# Tuning a minibinder against a PAS domain-containing protein

The target is a PAS domain-containing protein from unclassified Candidatus Riflebacteria.

Target sequence, possibly a single domain: MNNSQLAALAGSMDLLKKIHETTQDVYWAIDKTGFFVFVSASVYQQRGYTPEEVMAMPALNSIYEADRSCAEEIFARGLAIIDKGLTRLPAGHVCLRQSHKNGGYVWTDVVSEFFFDEDREFMFVLGMSRNIDALVAAEQEIVRLREELQQKQI

Starting minibinder: SVDEEIFLKLAKELIEIVEHFKKYFDLNDPKQKKELEKIIEKLIEMFAYRYGFSDEQVEILRKILL

Structure prediction before any mutation:
């Protein structure tokens, strides 16, 4: 296989990976009732729940129990930005575990934005959640291998 | 910029999301229509940031959705 063929193959593999990743992202919105008003169909592949099931539960139930206090703190921080007189929240993301229907969880990278009406009252949070289980597993394996290397050198 | 095939797929997804949001707004009310437009602009921004859309791709989405 020549260099031109290798570059074309790598380009095709990158495109397929990007297409796969975009079909895995979950898009959602949470309103002031604390429920999802929209969840994309990809949530089924990501978390095992249908959109209807996710929308029927409090949004906090989508967060793995151990991470719920962190999620509440992030939400409170997002609400507090308007009290600081800012006209726009900076783009930001956070890693949280979200509940899976099988009883476990999925590590997600969550990007979100808070919306306020003309009276500065909270309307909803828009968000995108990407599965990062593979990233987390790779990072854990790197730590394990470094620890083994250090033990062998002692 | 994002490859044309990926951009078209993401644009279709974004259009579907916007159609879903329209169900929550009375588009005959100018105030609610303006609020929906703010949501659409933010969705375009989020997708552009997440997937690396060019300024031209963003403008195409703005013309389609706004």
């Amino acid at each position: 296989m020549n260099n031109s063929q290798l570059a074309a193959l790598a380009g095709s593999m990158d495109l397929l990976k990007k297409i796969h990743e975009t079909t895995q992202d979950v898009y959602w919105a949470i309103d002031k009732t604390g429920f999802f008003v929209f969840v994309s169909a990809s949530v089924y592949q990501q978390r095992g729940y249908t959109p209807e099931e996710v929308m029927a539960m409090p949004a906090l139930n989508s967060i793995y129990e151990a991470d719920r206090s962190c999620a509440e703190e992030i939400f409170a921080r997002g609400l507090a930005i308007i009290d600081k007189g800012l006209t726009r929240l900076p783009a930001g993301h956070v890693c949280l575990r979200q509940s899976h229907k099988n009883g476990g969880y999925v590590w997600t990278d969550v990007v979100s934005e808070f919306f306020f009406d003309e009276d500065r009252e909270f309307m909803f949070v828009l968000g995108m959640s990407r599965n990062i289980d593979a990233l987390v597993a790779a990072e854990q394996e790197i730590v394990r291998l470094r620890e083994e290397l250090q033990q062998k050198q002692i | 910029s994002v490859d044309e095939e990926i951009f078209l797929k993401l644009a279709k997804e974004l259009i579907e999301i916007v159609e879903h949001f329209k169900k929550y707004f009375d588009l005959n009310d100018p105030k609610q229509k303006k609020e929906l437009e703010k949501i659409i602009e933010k969705l375009i921004e989020m997708f552009a940031y997440r997937y690396g859309f060019s300024d031209e791709q963003v403008e195409i989405l703005r013309k389609i959705l706004l």

Every structure and binding outcome here comes from computer prediction, and none from measurement.

## 1. D3N

Versus the starting design, D3N is predicted to bind about equally well. The start has no reliable placement on the target, and the new asparagine, in a binder loop, only grazes target L15. The start remains the working design.

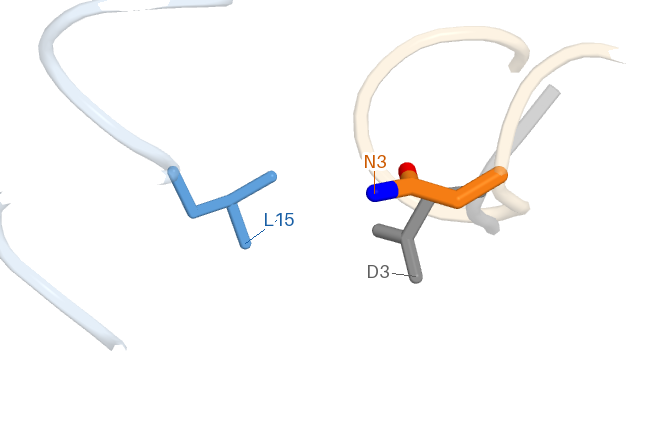
D3N near target L15, with the old side chain gray, the new one orange and target residues blue. Dashes in these pictures mark polar contacts in a single prediction; some don't hold up in repeat predictions, and the text doesn't count them.

## 2. E45Q

Upon E45Q, the modelled complex forms about as readily. The swap removes a negative charge from the binder's second helix, but the glutamine finds no lasting partner. It is not kept.

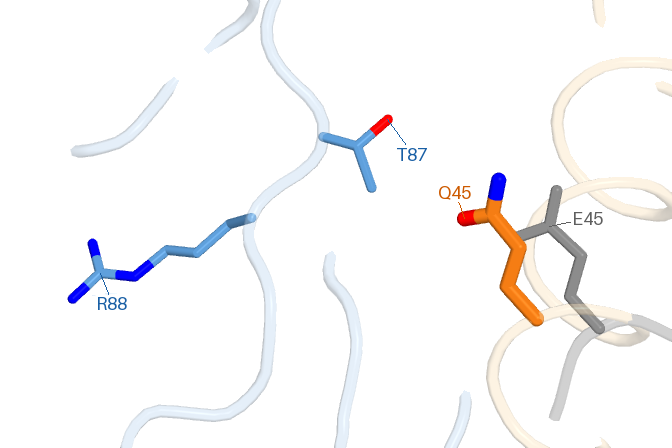
E45Q with target T87 and R88.

## 3. H20F and K42M

Following H20F and K42M, predicted binding improves greatly. The binder now settles into a definite position. On its first helix, F20 rests against target V37 and F38. On its second, M42 lies against target R88, E113, F115 and L126.

Both swaps trade a polar side chain for a hydrophobic one, which probably suits these largely nonpolar strand surfaces. This variant cannot divide the credit between them. Both enter the working design.

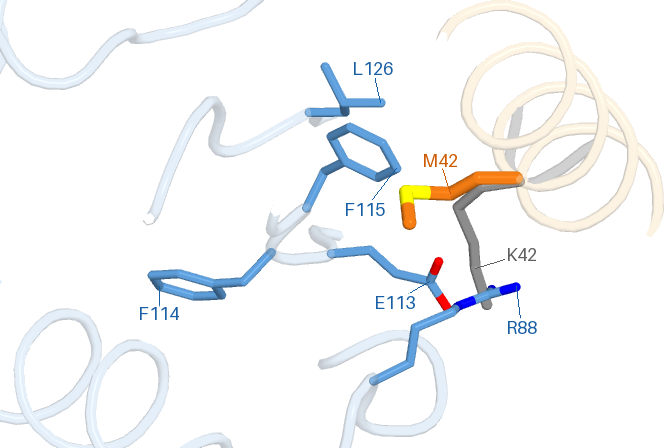
K42M with target R88, E113, F115 and L126, the old binder laid onto the new pose.

## 4. E13D

The next swap is E13D, and the computed outcome is a large improvement. The first-helix glutamate already packs against target Y27 and hydrogen bonds to it. Aspartate keeps both interactions and adds a hydrogen bond to target Q24, although binder Y51 stops packing against Y27. The shorter side chain may hold its carboxylate better between the two partners. D13 is carried forward.

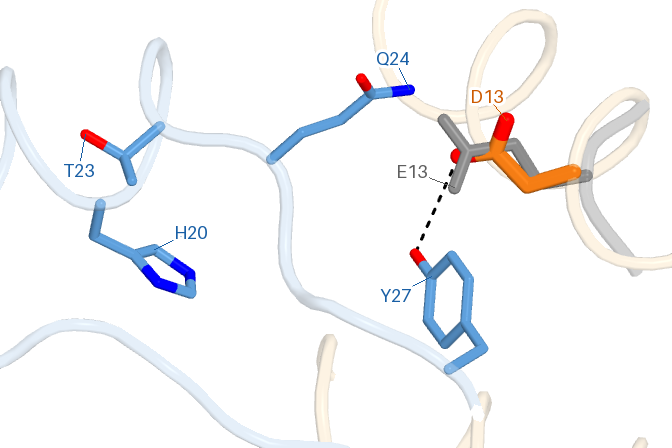
E13D with target H20, T23, Q24 and Y27.

## 5. F20M

Versus the working design, F20M is predicted to bind far worse. Phenylalanine covers target V37 and F38, whereas methionine reaches only F38. Binder Y24 also moves from target F124 to V37. Hydrophobicity alone seems insufficient here, and the broad, rigid ring stays.

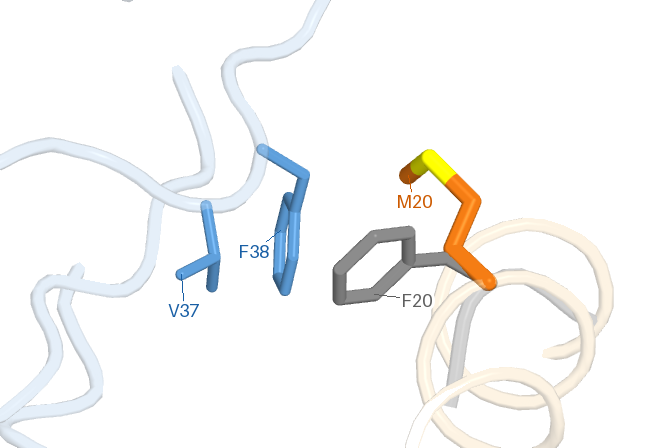
F20M with target V37 and F38.

## 6. E16Y and E35D

Upon E16Y and E35D, the complex is expected to form about as readily. On the first helix, Y16 reaches target F38, where the glutamate had no stable contact. On the second, E35 sits near the like-charged target D117. D35 packs against target F115 and D117 and hydrogen bonds to the backbone of E118, but lies close to both acidic side chains. The added contacts bring no net gain, and the pair is set aside.

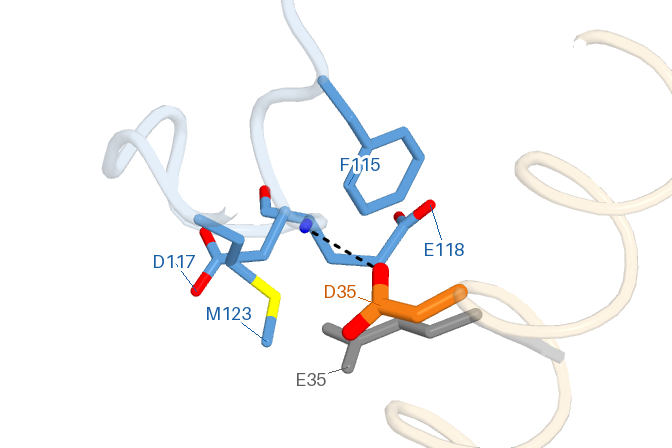
E35D with target F115, D117, E118 and M123.

## 7. F25I

Following F25I, predicted binding is greatly impaired. From the loop between the binder's helices, F25 leans on target M123. Isoleucine loses that contact, probably because its shorter, branched side chain cannot span the gap. F25 stays.

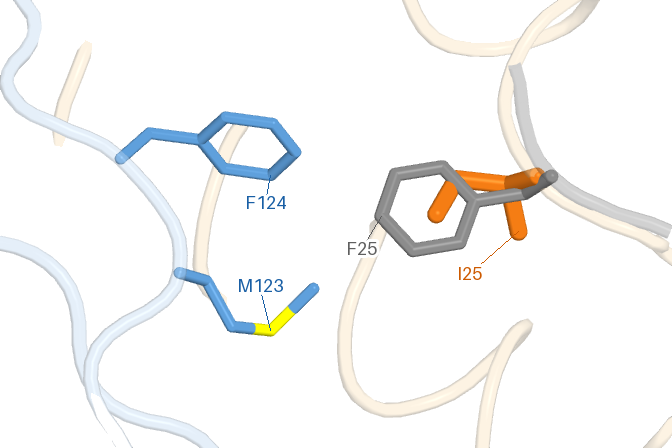
F25I with target M123 and F124.

## 8. K31Y and M46K

Two second-helix swaps come together, K31Y and M46K. The result is a steep decline in computed binding, and the binder no longer docks reliably. In the working design, K31 forms a salt bridge with target D119, while M46 nestles among target V111, S112, E113, L126, G127 and M128.

Tyrosine cannot form that salt bridge, and lysine would put a charge into a mostly nonpolar patch. Either could contribute, and neither is kept.

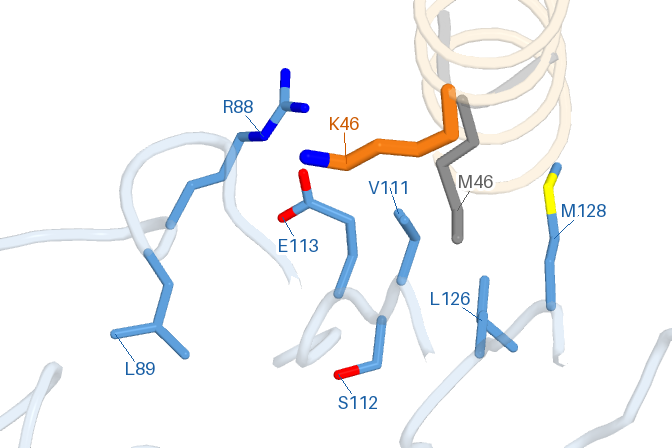
M46K with target V111, E113, L126 and M128, the variant laid onto the earlier design's pose.

## 9. I39L and M42E

Versus the working design, I39L with M42E is predicted to bind far worse. The binder shifts on the target. I39 packs against target F115 and F124, but L39 lands on Y27 and F38. M42 covers target E113, F115 and L126, but E42 ends up against F38, hydrogen bonded to the backbone of A41. Binder K38 also leaves target F115, and binder E45 loses its salt bridge with target R88.

A carboxylate beside target E113 plausibly disfavors the original placement, though the leucine may share the blame. Both swaps are dropped.

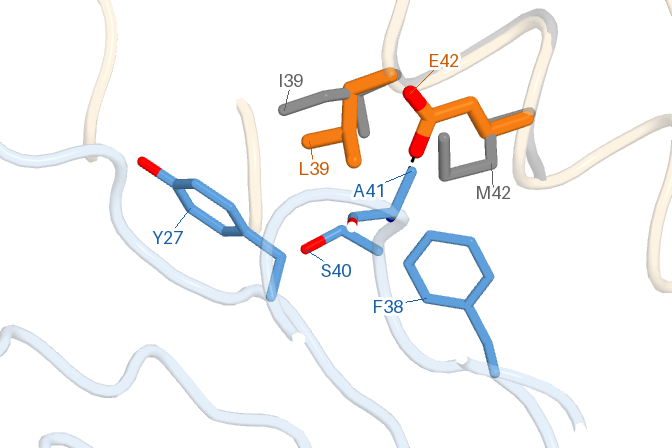
M42E and I39L with target Y27, F38, S40 and A41, the old binder laid onto the new pose.

## 10. K34R

Upon K34R, the modelled complex forms about as readily. The second-helix lysine only brushes target E118, while arginine makes a salt bridge with it. Binder I6 and K9 also pick up target K18 and T23, respectively. Salt bridges near solvent often add little, since water already satisfies both charges. K34 stays.

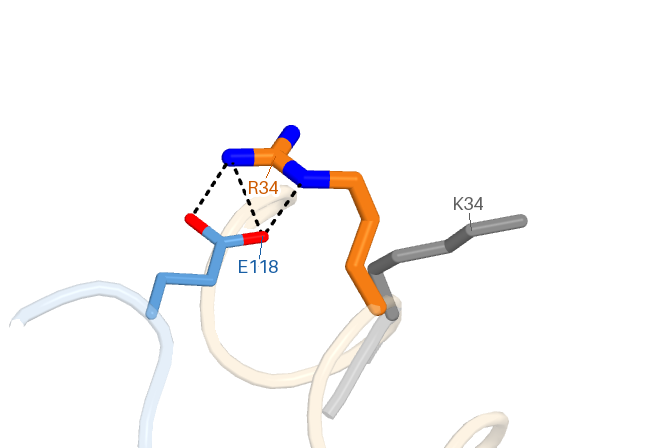
K34R with target E118.

## 11. K9R

Following K9R, predicted binding is essentially unchanged. This first-helix lysine has no consistent partner, and arginine just skims target E21. The position appears peripheral, and the swap is not adopted.

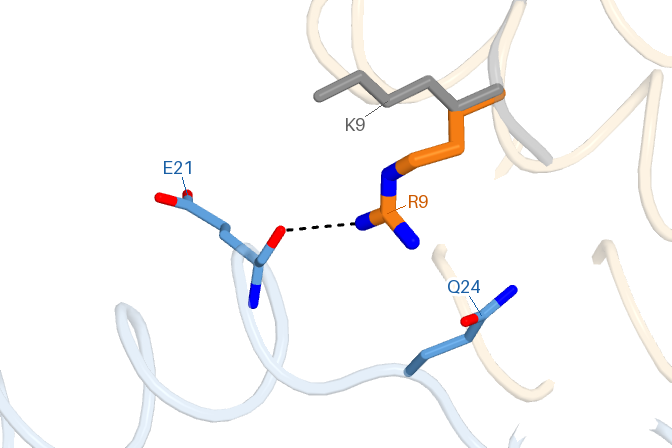
K9R with target E21 and Q24.

## 12. I17V

The binder next receives I17V, with no appreciable change in computed binding. Both side chains pack from the first helix against target Y27 and F38, so isoleucine's extra carbon seems dispensable. The working design keeps I17.

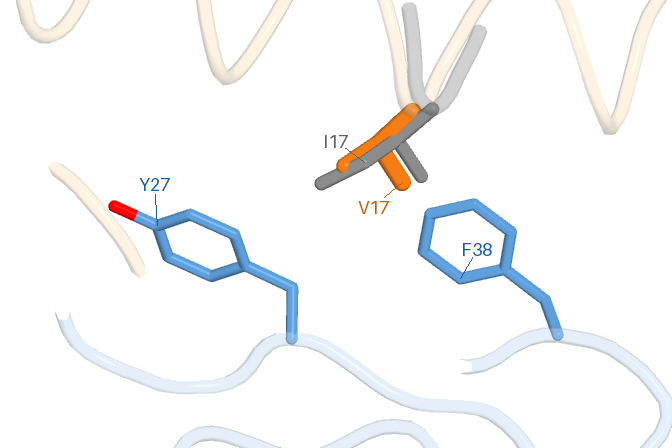
I17V with target Y27 and F38.

## 13. F20H

Versus the working design, F20H is predicted to bind far worse. Like methionine, histidine keeps target F38 but loses V37, and a new contact between binder F21 and target A29 does not compensate. This reversal isolates one swap from variant 3 and shows that F20 matters in the working design. The site appears to need a ring that is both large and nonpolar, so F20 stays.

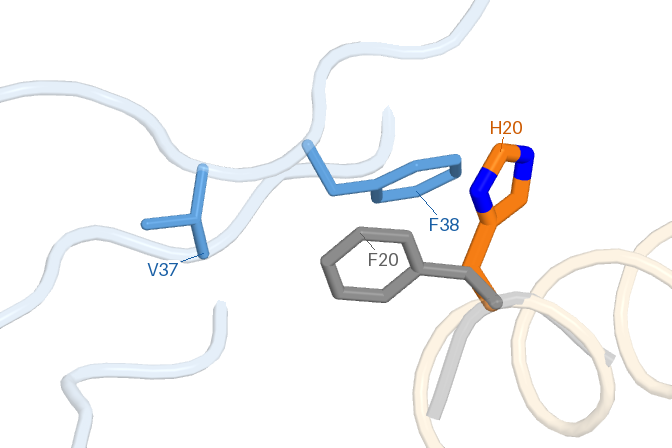
F20H with target V37 and F38.

## 14. K38Y

Upon K38Y, the complex is expected to form far less readily. Both side chains pack from the second helix against target F115, and tyrosine adds target R88. These contacts do not explain the decline, though losing a positive charge near the target's acidic D117–D119 loop may matter. K38 is retained.

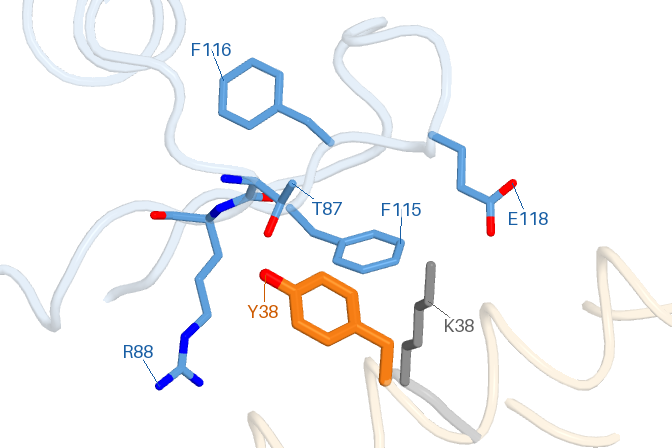
K38Y with target R88, F115 and E118.

## 15. K31N

Following K31N, predicted binding is impaired. The short, neutral asparagine loses the salt bridge to target D119 and finds no replacement. Binder E35 also trades one like-charged neighbor, target D117, for another, E118. This suggests that the charge at position 31 is useful, and K31 stays.

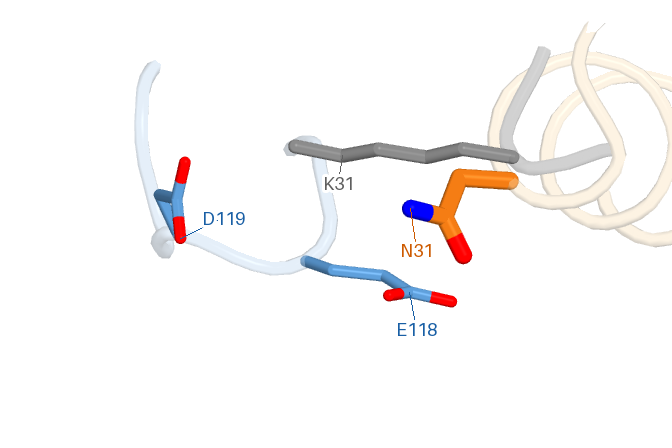
K31N with target E118 and D119.

## 16. L43I and Y49W

The second helix receives L43I and Y49W, and computed binding declines. Position 43 still touches target L126, and position 49 still touches target V111. Farther away, binder K31 switches its salt bridge from target D119 to E118, binder E35 moves away from target D117, and binder K38 leaves target F115. The altered shapes may nudge the helix, but neither swap can be singled out. Both are dropped.

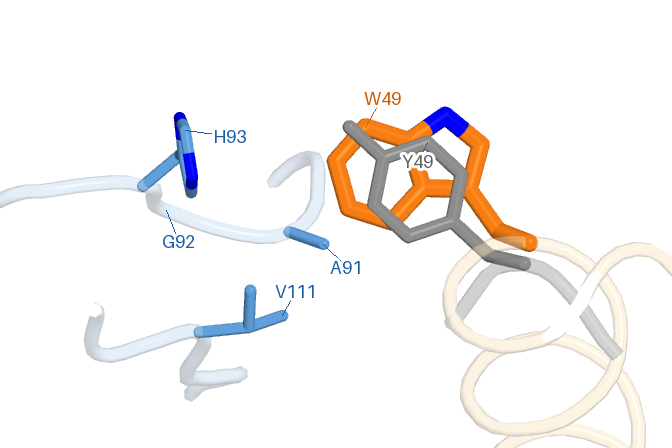
Y49W with target A91, G92, H93 and V111.

## 17. M46A

Versus the working design, M46A is predicted to bind far worse, with no dependable docking position. Alanine's methyl group probably cannot fill the space that methionine occupies across target V111–E113 and L126–M128. Unlike variant 8, this one changes nothing else, which marks M46 as an anchor. It stays.

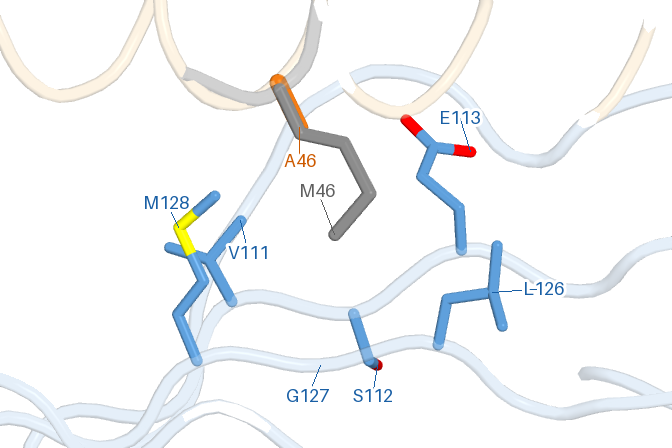
M46A with target V111, E113, L126 and M128, the variant laid onto the earlier design's pose.

## 18. E35D

Upon E35D alone, the modelled complex forms more readily. As in variant 6, aspartate packs against target F115 and D117 and hydrogen bonds to the backbone of E118, where glutamate only sat near D117. This closer fit apparently outweighs repulsion from D117 and E118. The comparison also suggests that E16Y offset the benefit earlier. D35 is kept.

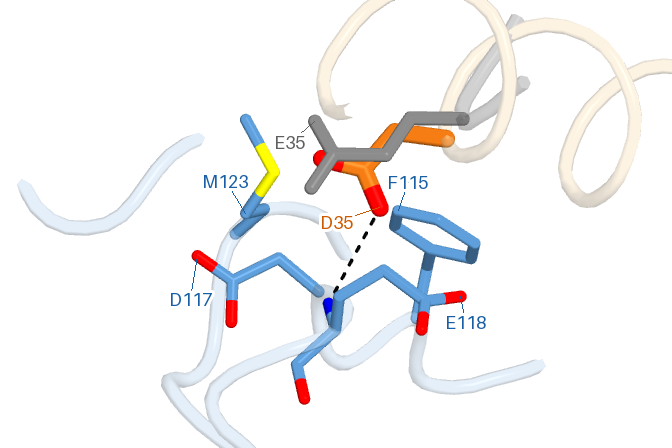
E35D with target F115, D117, E118 and M123.

## The resulting design

Variant 18 is the best overall. It carries E13D, H20F, E35D and K42M, and is predicted to bind far better than the start, with a confidently modelled interface.

Final sequence: SVDEEIFLKLAKDLIEIVEFFKKYFDLNDPKQKKDLEKIIEMLIEMFAYRYGFSDEQVEILRKILL

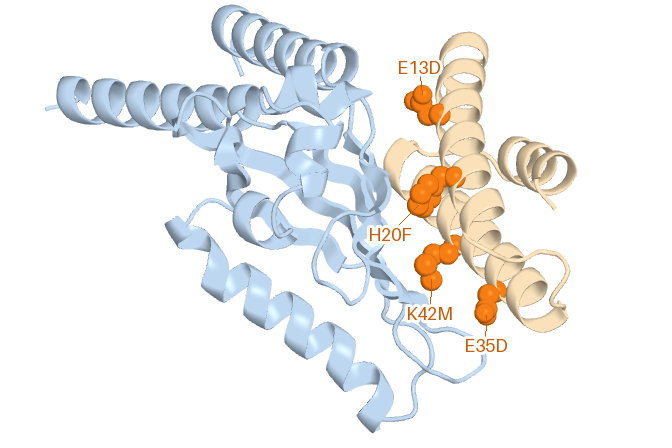
The whole final complex, with the target pale blue, the binder pale orange and side chains that differ from the start as orange spheres.

## What the predictions favor

The predictions favor two helices laying hydrophobic side chains across the target's strands. The clearest needs are phenylalanine at binder position 20 for target V37 and F38, phenylalanine at 25 for target M123, and a long nonpolar side chain, methionine, at 46 for the patch around target V111, L126 and M128. Binder I39 and M42 extend this surface over target F115 and L126, though neither is tested alone. At binder position 17, isoleucine and valine both serve.

Around this core, the models prefer aspartate to glutamate at binder position 13, beside target Y27, and at 35, beside the acidic loop. They also favor lysines at binder positions 31 and 38, which pair with target D119 and E118 in the final model. There, binder E45 forms a salt bridge with target R88, and binder R50 with target D25 and D109, although these links are not separately tested.

The predictions argue against shrinking the hydrophobic anchors, making them polar or charged, and removing the lysines facing the acidic loop. Extra contacts, like those from R9, Y16 or R34 on the binder, do not by themselves promise better predicted binding.